Redesigning a minibinder against beta-carbonic anhydrase 1

The target is beta-carbonic anhydrase 1 from the Terrabacteria group.

Target sequence: MTVTDDYLANNVDYASGFKGPLPMPPSKHIAIVACMDARLDVYRMLGIKEGEAHVIRNAGCVVTDDVIRSLAISQRLLGTREIILLHHTDCGMLTFTDDDFKRAIQDETGIRPTWSPESYPDAVEDVRQSLRRIEVNPFVTKHTSLRGFVFDVATGKLNEVTP

Starting binder: GVSRESVRELLERYKREYPDLIEYIAEKESGFFVRAYLGDEIFVEVKGDSMEVFELRQIRDEENEQNRRIIAVLEELVRDLRRLAQ

The predicted pose of the binder on its target:
């Protein structure tokens, strides 16, 4: 018995009430980039219903090339015009350095990654830098709103980071 | 002050001199986005006759020879930009 088996059983109930299909473009024209941390329930946190938003998750809400790729597709092909970045107060990205991480992999596998985790010492400053990084990126150009927040895992509150 | 054209020429000189390290320069209304291979990014903001440099993404892997070269060239570029702006 696996957790996947439990999830498939839950899906039977979900499907029985399903009201699809929904249109492909997000109905609220928004993309959310959030840390993948399991404590962040992005849908409930923001009151997002199915079909309303793109939700993009990665380790730390770091604005990697794949985030840029996803946002560009989101804007240019699927019509989103607003972006939210969500970091949080207890992120694992605060706990290590890139060199230590890569060295550990290299010691185990014999291969040093050419990519970087892009860890950061301060969530608020990384949101601020990330906002600037997106704003000046030559490929993500269609947004009319770009805002960043730190989710407080102790209280459930979002705190907006101003530039 | 500094002119937008003088910044553009300096950036294009670096691109010409280090084509294996600087991937592209994209000009925007507010300035110039500079992308190096492996992922380093800087933005040179130009407003009127003033300039400001933002080091937006810094990949630091000194065991990677290409990254060591990129770091060195970008540090030289930032110094030249700041000297240009006085």
């Amino acid at each position: 018995m696996t957790v996947t088996d439990d999830y498939l059983a839950n899906n039977v109930d979900y499907a029985s009430g399903f009201k699809g299909p929904l249109p492909m473009p997000p109905s609220k024209h928004i993309a959310i980039v959030a840390c993948m941390d399991a404590r962040l329930d992005v849908y409930r946190m923001l009151g997002i219903k199915e079909g309303e938003a793109h939700v993009i998750r990665n380790a730390g809400c770091v604005v990697t090339d794949d985030v840029i790729r996803s946002l560009a597709i989101s804007q240019r092909l699927l019509g989103t015009r607003e972006i939210i970045l969500l970091h949080h107060t207890d992120c694992g990205m605060l706990t290590f350095t890139d060199d230590d991480f890569k060295r550990a992999i290299q010691d185990e596998t014999g291969i040093r990654p050419t990519w970087s985790p892009e860890s950061y010492p301060d969530a608020v400053e990384d949101v601020r830098q990330s906002l600037r990084r997106i704003e000046v990126n030559p490929f993500v150009t269609k947004h009319t709103s770009l805002r960043g927040f730190v989710f407080d895992v102790a209280t459930g509150k979002l705190n907006e980071v101003t530039p | 002050g500094v002119s937008r054209e003088s910044v553009r020429e300096l950036l294009e000189r670096y691109k010409r001199e280090y084509p294996d390290l600087i991937e592209y320069i994209a000009e925007k209304e507010s300035g110039f986005f500079v992308r190096a291979y492996l992922g380093d990014e800087i933005f040179v903001e130009v407003k009127g006759d003033s300039m400001e440099v933002f080091e937006l993404r810094q990949i630091r892997d000194e065991e990677n020879e290409q990254n060591r070269r990129i770091i060195a060239v970008l540090e030289e570029l930032v110094r030249d930009l700041r000297r240009l702006a006085q």

All structures and binding changes here are computed predictions, not measurements.

Q: Round 1 makes Glu55→Val and Glu63→Ile in the starting binder, our first working design. Glu55, on strand 4, grazes target Gln129. Loop residue Glu63 packs and forms a salt bridge with target Arg112, near target Asp99. Good idea or bad idea for binding?

A: Bad idea; predicted binding drops sharply. Val55 makes a backbone hydrogen bond to target Gln129, but Ile63 only brushes Arg112, and binder Lys28 and Leu56 lose hydrogen bonds. The missing salt bridge may matter, though neither substitution is tested alone.

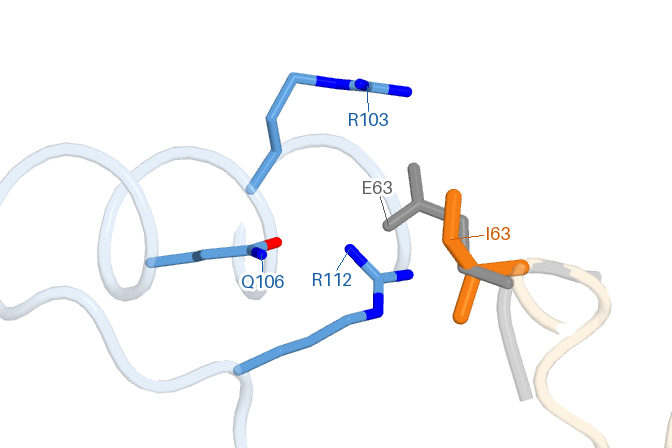
Glu63→Ile beside target Arg103, Gln106 and Arg112, with the old side chain gray, the new one orange and target residues blue. The close-ups each come from a single predicted structure, whose polar contacts are dashed; only those that persist from model to model count as bonds in the text.

Q: Round 2 combines Arg35→Asn, Glu41→Tyr and Arg57→Gln, on strands 2, 3 and 4. Both arginines form salt bridges with target Asp65, which Glu41 also lies near. Arg57 additionally pairs with target Glu118 and packs against target Arg133. Is this expected to enhance or reduce affinity?

A: Expected to reduce it greatly. The variant cannot be placed reliably on the target, so its contacts are unknown. Removing the positive charges facing the target's acidic residues is a plausible cause.

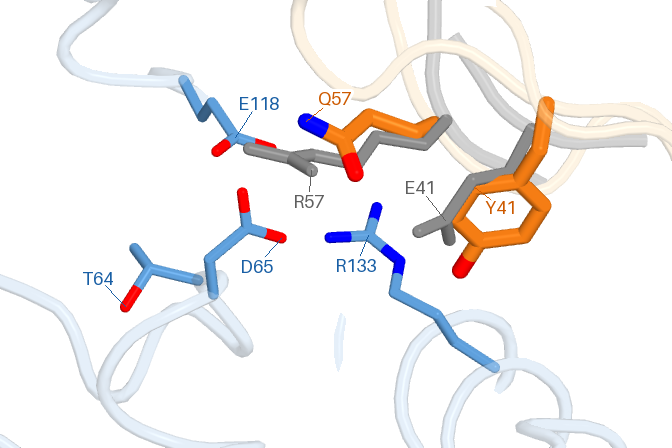
Arg57→Gln and Glu41→Tyr, overlaid on the working design's pose, near target Asp65, Glu118 and Arg133.

Q: Suppose round 3's Asp40→Asn and Glu55→Phe were present. Asp40, on strand 3, has no stable target contact, and Glu55 grazes target Gln129. Would this be a poorer binder?

A: No, a better one by prediction, and both substitutions join the working design. Asn40 stays off the interface, Phe55 makes a backbone hydrogen bond to Gln129, and binder Leu56 now packs on target Val136. Strand 4 may sit more snugly, but Val55 made the same bond in a losing variant, so that bond is no guarantee.

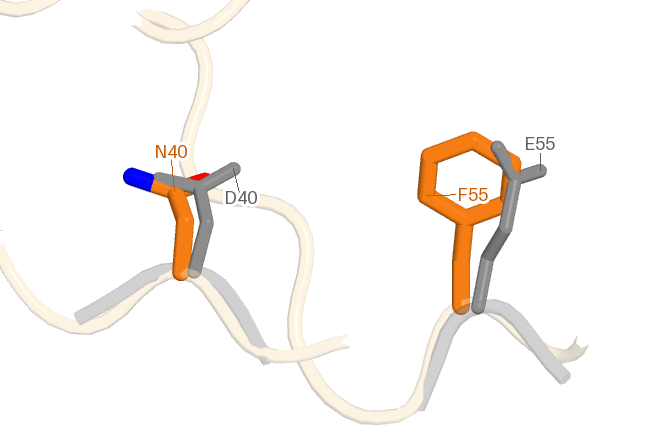
Glu55→Phe and Asp40→Asn, with no target residue close enough to draw.

Q: Round 4 tries Ile59→Val, at a loop residue resting on target Ser116 and Glu118. True or false: predicted binding changes very little.

A: True, and Ile59 stays. The shorter valine only skims Ser116, and binder Arg57 loses its salt bridge to target Asp65. These contacts seem to have some slack.

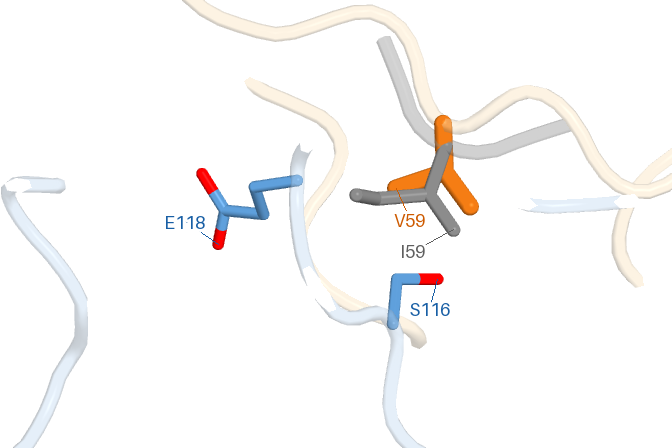
Ile59→Val beside target Ser116 and Glu118.

Q: Round 5 makes Phe33→Leu, Glu41→Ala and Leu56→Asp. Phe33, on strand 2, covers target Val136, Asn137 and Pro138, while Glu41 lies near target Asp65. Leu56, on strand 4, packs on target Arg132, Arg133 and Val136, and its backbone bonds to target Gln129 and Arg133. What happens to binding?

A: It is predicted to fall steeply. Leu33 reaches only Val136, and Ala41 makes no steady contact. Asp56 keeps the backbone bonds and gains a salt bridge with Arg133, but gives up the packing. The new charge pair probably cannot repay so much lost nonpolar contact.

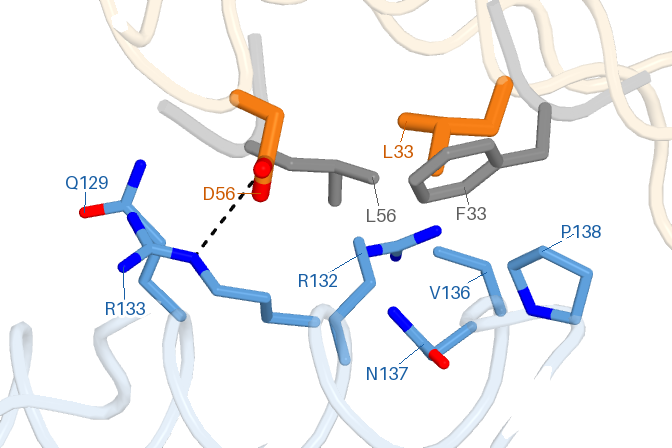
Leu56→Asp and Phe33→Leu near target Arg132, Arg133, Val136 and Pro138.

Q: Round 6 brings Asp61→His, at a loop residue that forms salt bridges with target Lys102 and Arg112. Good idea or bad idea?

A: Bad idea; modelled binding drops. His61 hydrogen-bonds to Lys102 and packs on target Trp115, and the backbone of binder Arg60 also bonds to Lys102. A largely neutral histidine apparently suits this basic patch less well than aspartate.

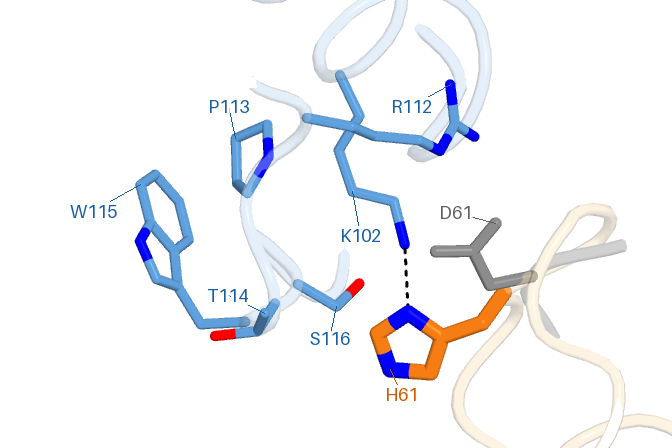
Asp61→His near target Lys102, Arg112 and Trp115.

Q: In round 7, is Tyr24→Phe expected to enhance or reduce affinity? Tyr24, on strand 1, packs against Pro138 and Phe139 in a target loop.

A: Expected to enhance it, so Phe24 enters the working design. The contacts are unchanged and do not explain the gain. Perhaps this nonpolar patch prefers a ring without a hydroxyl, which is costly to bury unpaired.

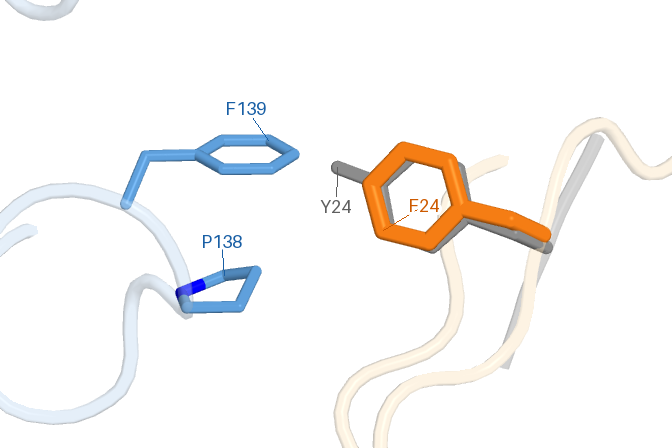
Tyr24→Phe against target Pro138 and Phe139.

Q: Suppose round 8's Phe24→Leu replaced that ring on target Pro138 and Phe139. Would this be a poorer binder?

A: Yes, a poorer one in the prediction, and Phe24 remains. Leu24 still touches Phe139 but loses Pro138. Being nonpolar seems insufficient here, and a broad, flat ring probably covers the patch better.

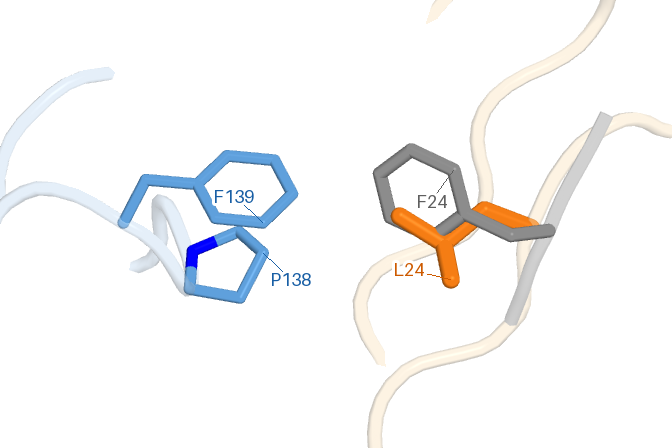
Phe24→Leu against target Pro138 and Phe139.

Q: Round 9 pairs Glu41→Trp with Phe43→Ile on strand 3. Glu41 is near target Asp65, and Phe43 packs on target Val136. True or false: predicted binding changes very little.

A: False; it deteriorates greatly. No trustworthy arrangement of the complex emerges, leaving the cause uncertain. Tryptophan may crowd the interface, or isoleucine may cover Val136 poorly.

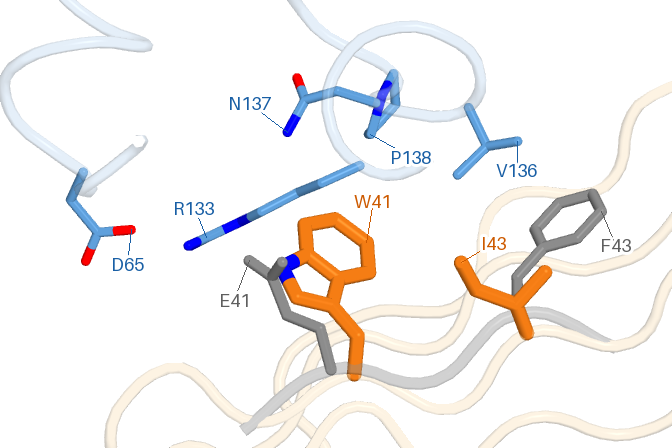
Glu41→Trp and Phe43→Ile, overlaid on the working design's pose, near target Asp65, Arg133 and Val136.

Q: Round 10 makes Arg57→Gly and Glu63→Leu. Arg57 pairs with target Glu118 and packs on it and on target Arg133. Glu63 now forms salt bridges with target Arg103 and Arg112. What happens to binding?

A: It is predicted to go far down. Gly57 makes only glancing contacts, and Leu63 packs on Arg112 with no charge to offer. Binder Leu56 also loses its bond to target Gln129, and binder Ile59 its packing on Glu118. Lost charge pairing and a more flexible strand could both contribute.

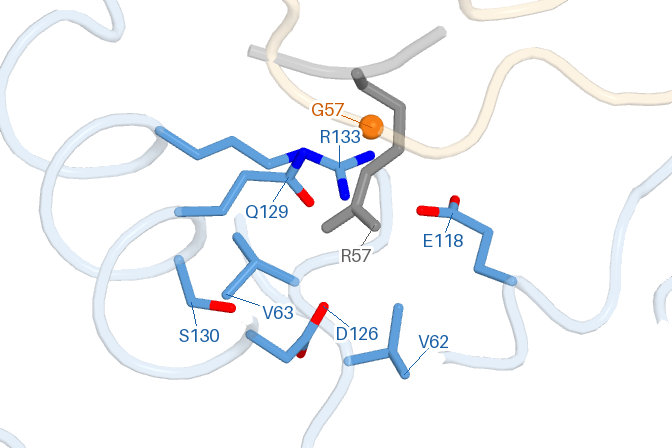
Arg57→Gly near target Glu118, Gln129 and Arg133.

Q: Round 11 tests Glu41→Ile alone, replacing the negative charge near target Asp65. Good idea or bad idea?

A: Bad idea; computed binding drops. Ile41 has no steady target contact, and binder Leu56 loses its bond to target Gln129 and its packing on target Val136. Despite the apparent repulsion, glutamate may help position the neighboring strand, though the contacts do not show how.

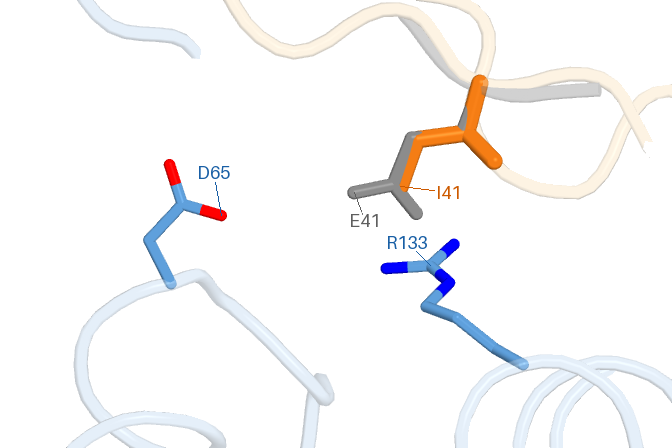
Glu41→Ile near target Asp65 and Arg133.

Q: In round 12, is Val7→Ile expected to enhance or reduce affinity? Val7 sits in helix 1, with no stable target contact.

A: Expected to do neither, and it is not adopted. Ile7 also stays off the interface, which likely explains the indifference, although binder Lys28 gains a hydrogen bond to the backbone of target Val136.

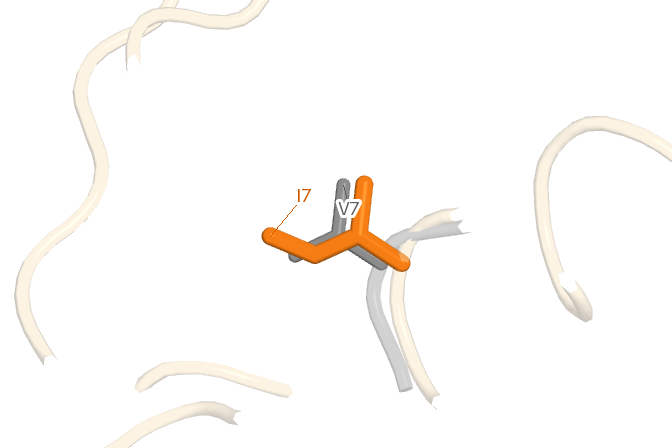
Val7→Ile, with no target residue close enough to draw.

Q: Suppose round 13's Gly1→Met, Phe33→Tyr and Glu63→Ser were present. Gly1, at the chain's tip, makes no steady contact. Phe33 covers target Val136, Asn137 and Pro138, and Glu63 pairs with target Arg103 and Arg112. Would this be a poorer binder?

A: Yes, it is predicted to be poorer. Met1 stays clear of the target and Tyr33 keeps the ring's packing, while Ser63 trades the salt bridges for a hydrogen bond to Arg112. The lost charge is the likeliest cause, though the added hydroxyl at 33 could also cost something.

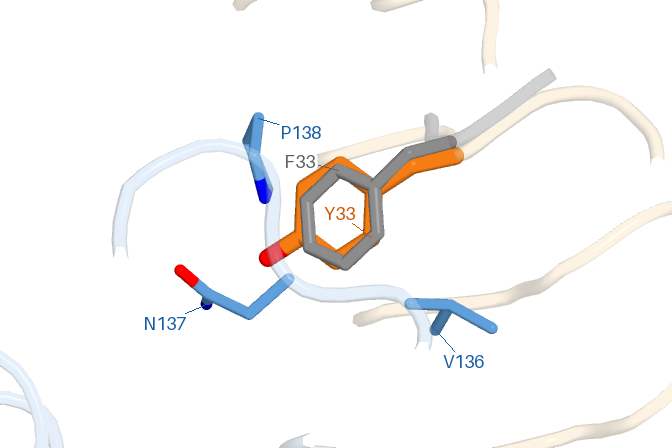
Phe33→Tyr against target Val136, Asn137 and Pro138.

Q: Round 14 makes Phe43→Leu and Asp61→Glu. Phe43 rests on target Val136, and Asp61 pairs with target Lys102 and Arg112. True or false: predicted binding changes very little.

A: False; it deteriorates sharply. Both new residues keep those contacts, yet binder Lys28 and Phe33 lose hold of target Asn137, and binder Ile59 comes off target Glu118. A smaller side chain at 43 or a longer one at 61 may shift the whole fit.

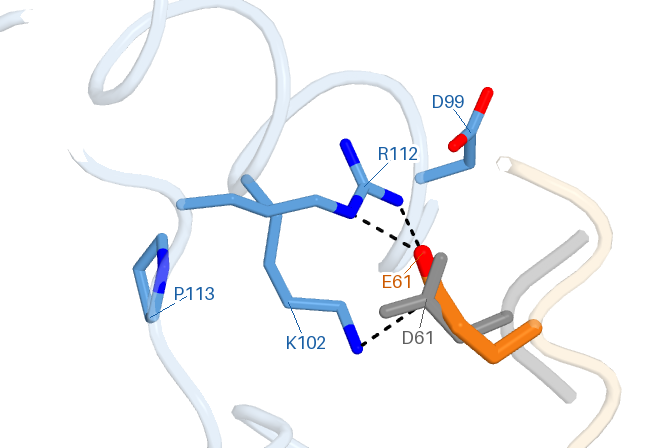
Asp61→Glu near target Asp99, Lys102 and Arg112.

Q: Round 15 combines Val7→Ile in helix 1, Gln58→Asp in a loop and Gln66→Leu in helix 2. None of the old residues steadily touches the target. What happens to binding?

A: It is predicted to go up, and all three are kept. The new residues also lack stable target contacts, but binder Glu45 gains a salt bridge with target Arg132. The effect is presumably indirect. Val7→Ile alone made little difference, which points to the other substitutions or the combination.

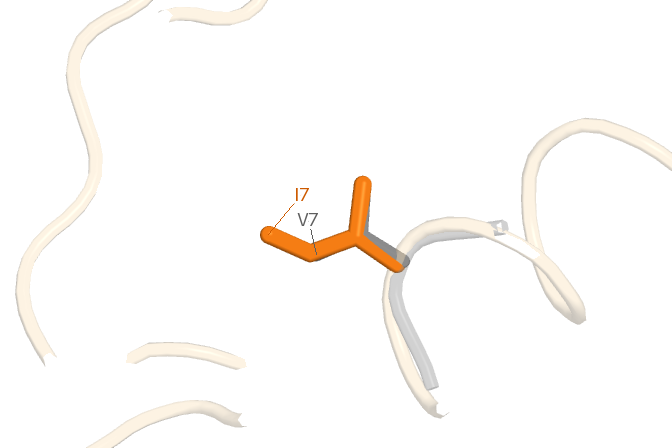
Val7→Ile in the combined variant, with no target residue close enough to draw.

The round 15 design is the best overall. It carries Val7→Ile, Tyr24→Phe, Asp40→Asn, Glu55→Phe, Gln58→Asp and Gln66→Leu, and is predicted to bind far better than the start, with a confidently modelled interface.

Final binder: GVSRESIRELLERYKREYPDLIEFIAEKESGFFVRAYLGNEIFVEVKGDSMEVFFLRDIRDEENELNRRIIAVLEELVRDLRRLAQ

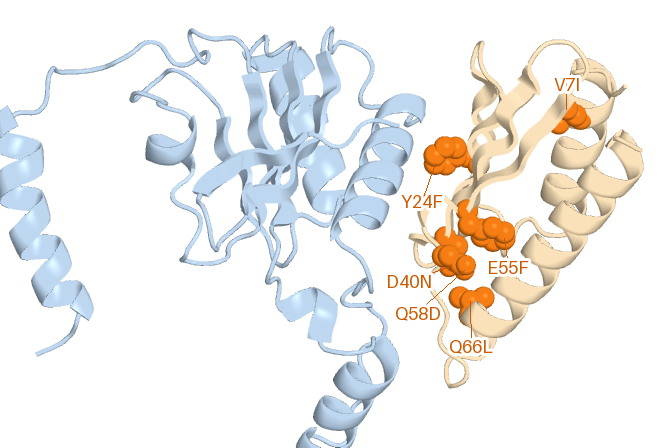
The final complex, with the target pale blue, the binder pale orange and side chains that differ from the start as orange spheres.

Q: What does this target want from a binder?

A: The predictions favor nonpolar cover over the target's stretch from Val136 to Phe139, supplied by binder Phe24, Ala26, Phe33, Phe43 and Leu56. At 24, phenylalanine beats tyrosine and leucine. Binder strand 4 lies against the target helix, with Phe54 packing on target Arg132 and the backbone at 55 and 56 bonding to target Gln129 and Arg133. Binder Lys28 bonds to the backbone of target Asn137.

They also favor matched charges: binder Arg35 and Arg57 facing target Asp65 and Glu118, binder Asp61 and Glu63 facing target Lys102, Arg103 and Arg112, and binder Glu45 beside target Arg132.

They disfavor neutralizing 35, 57, 61 or 63, shrinking the rings at 33 and 43, and putting a charge at 56, although most of this evidence comes from combined substitutions. Binder Glu41 is best left alone despite its like-charged neighbor, since every variant replacing it is predicted to bind worse.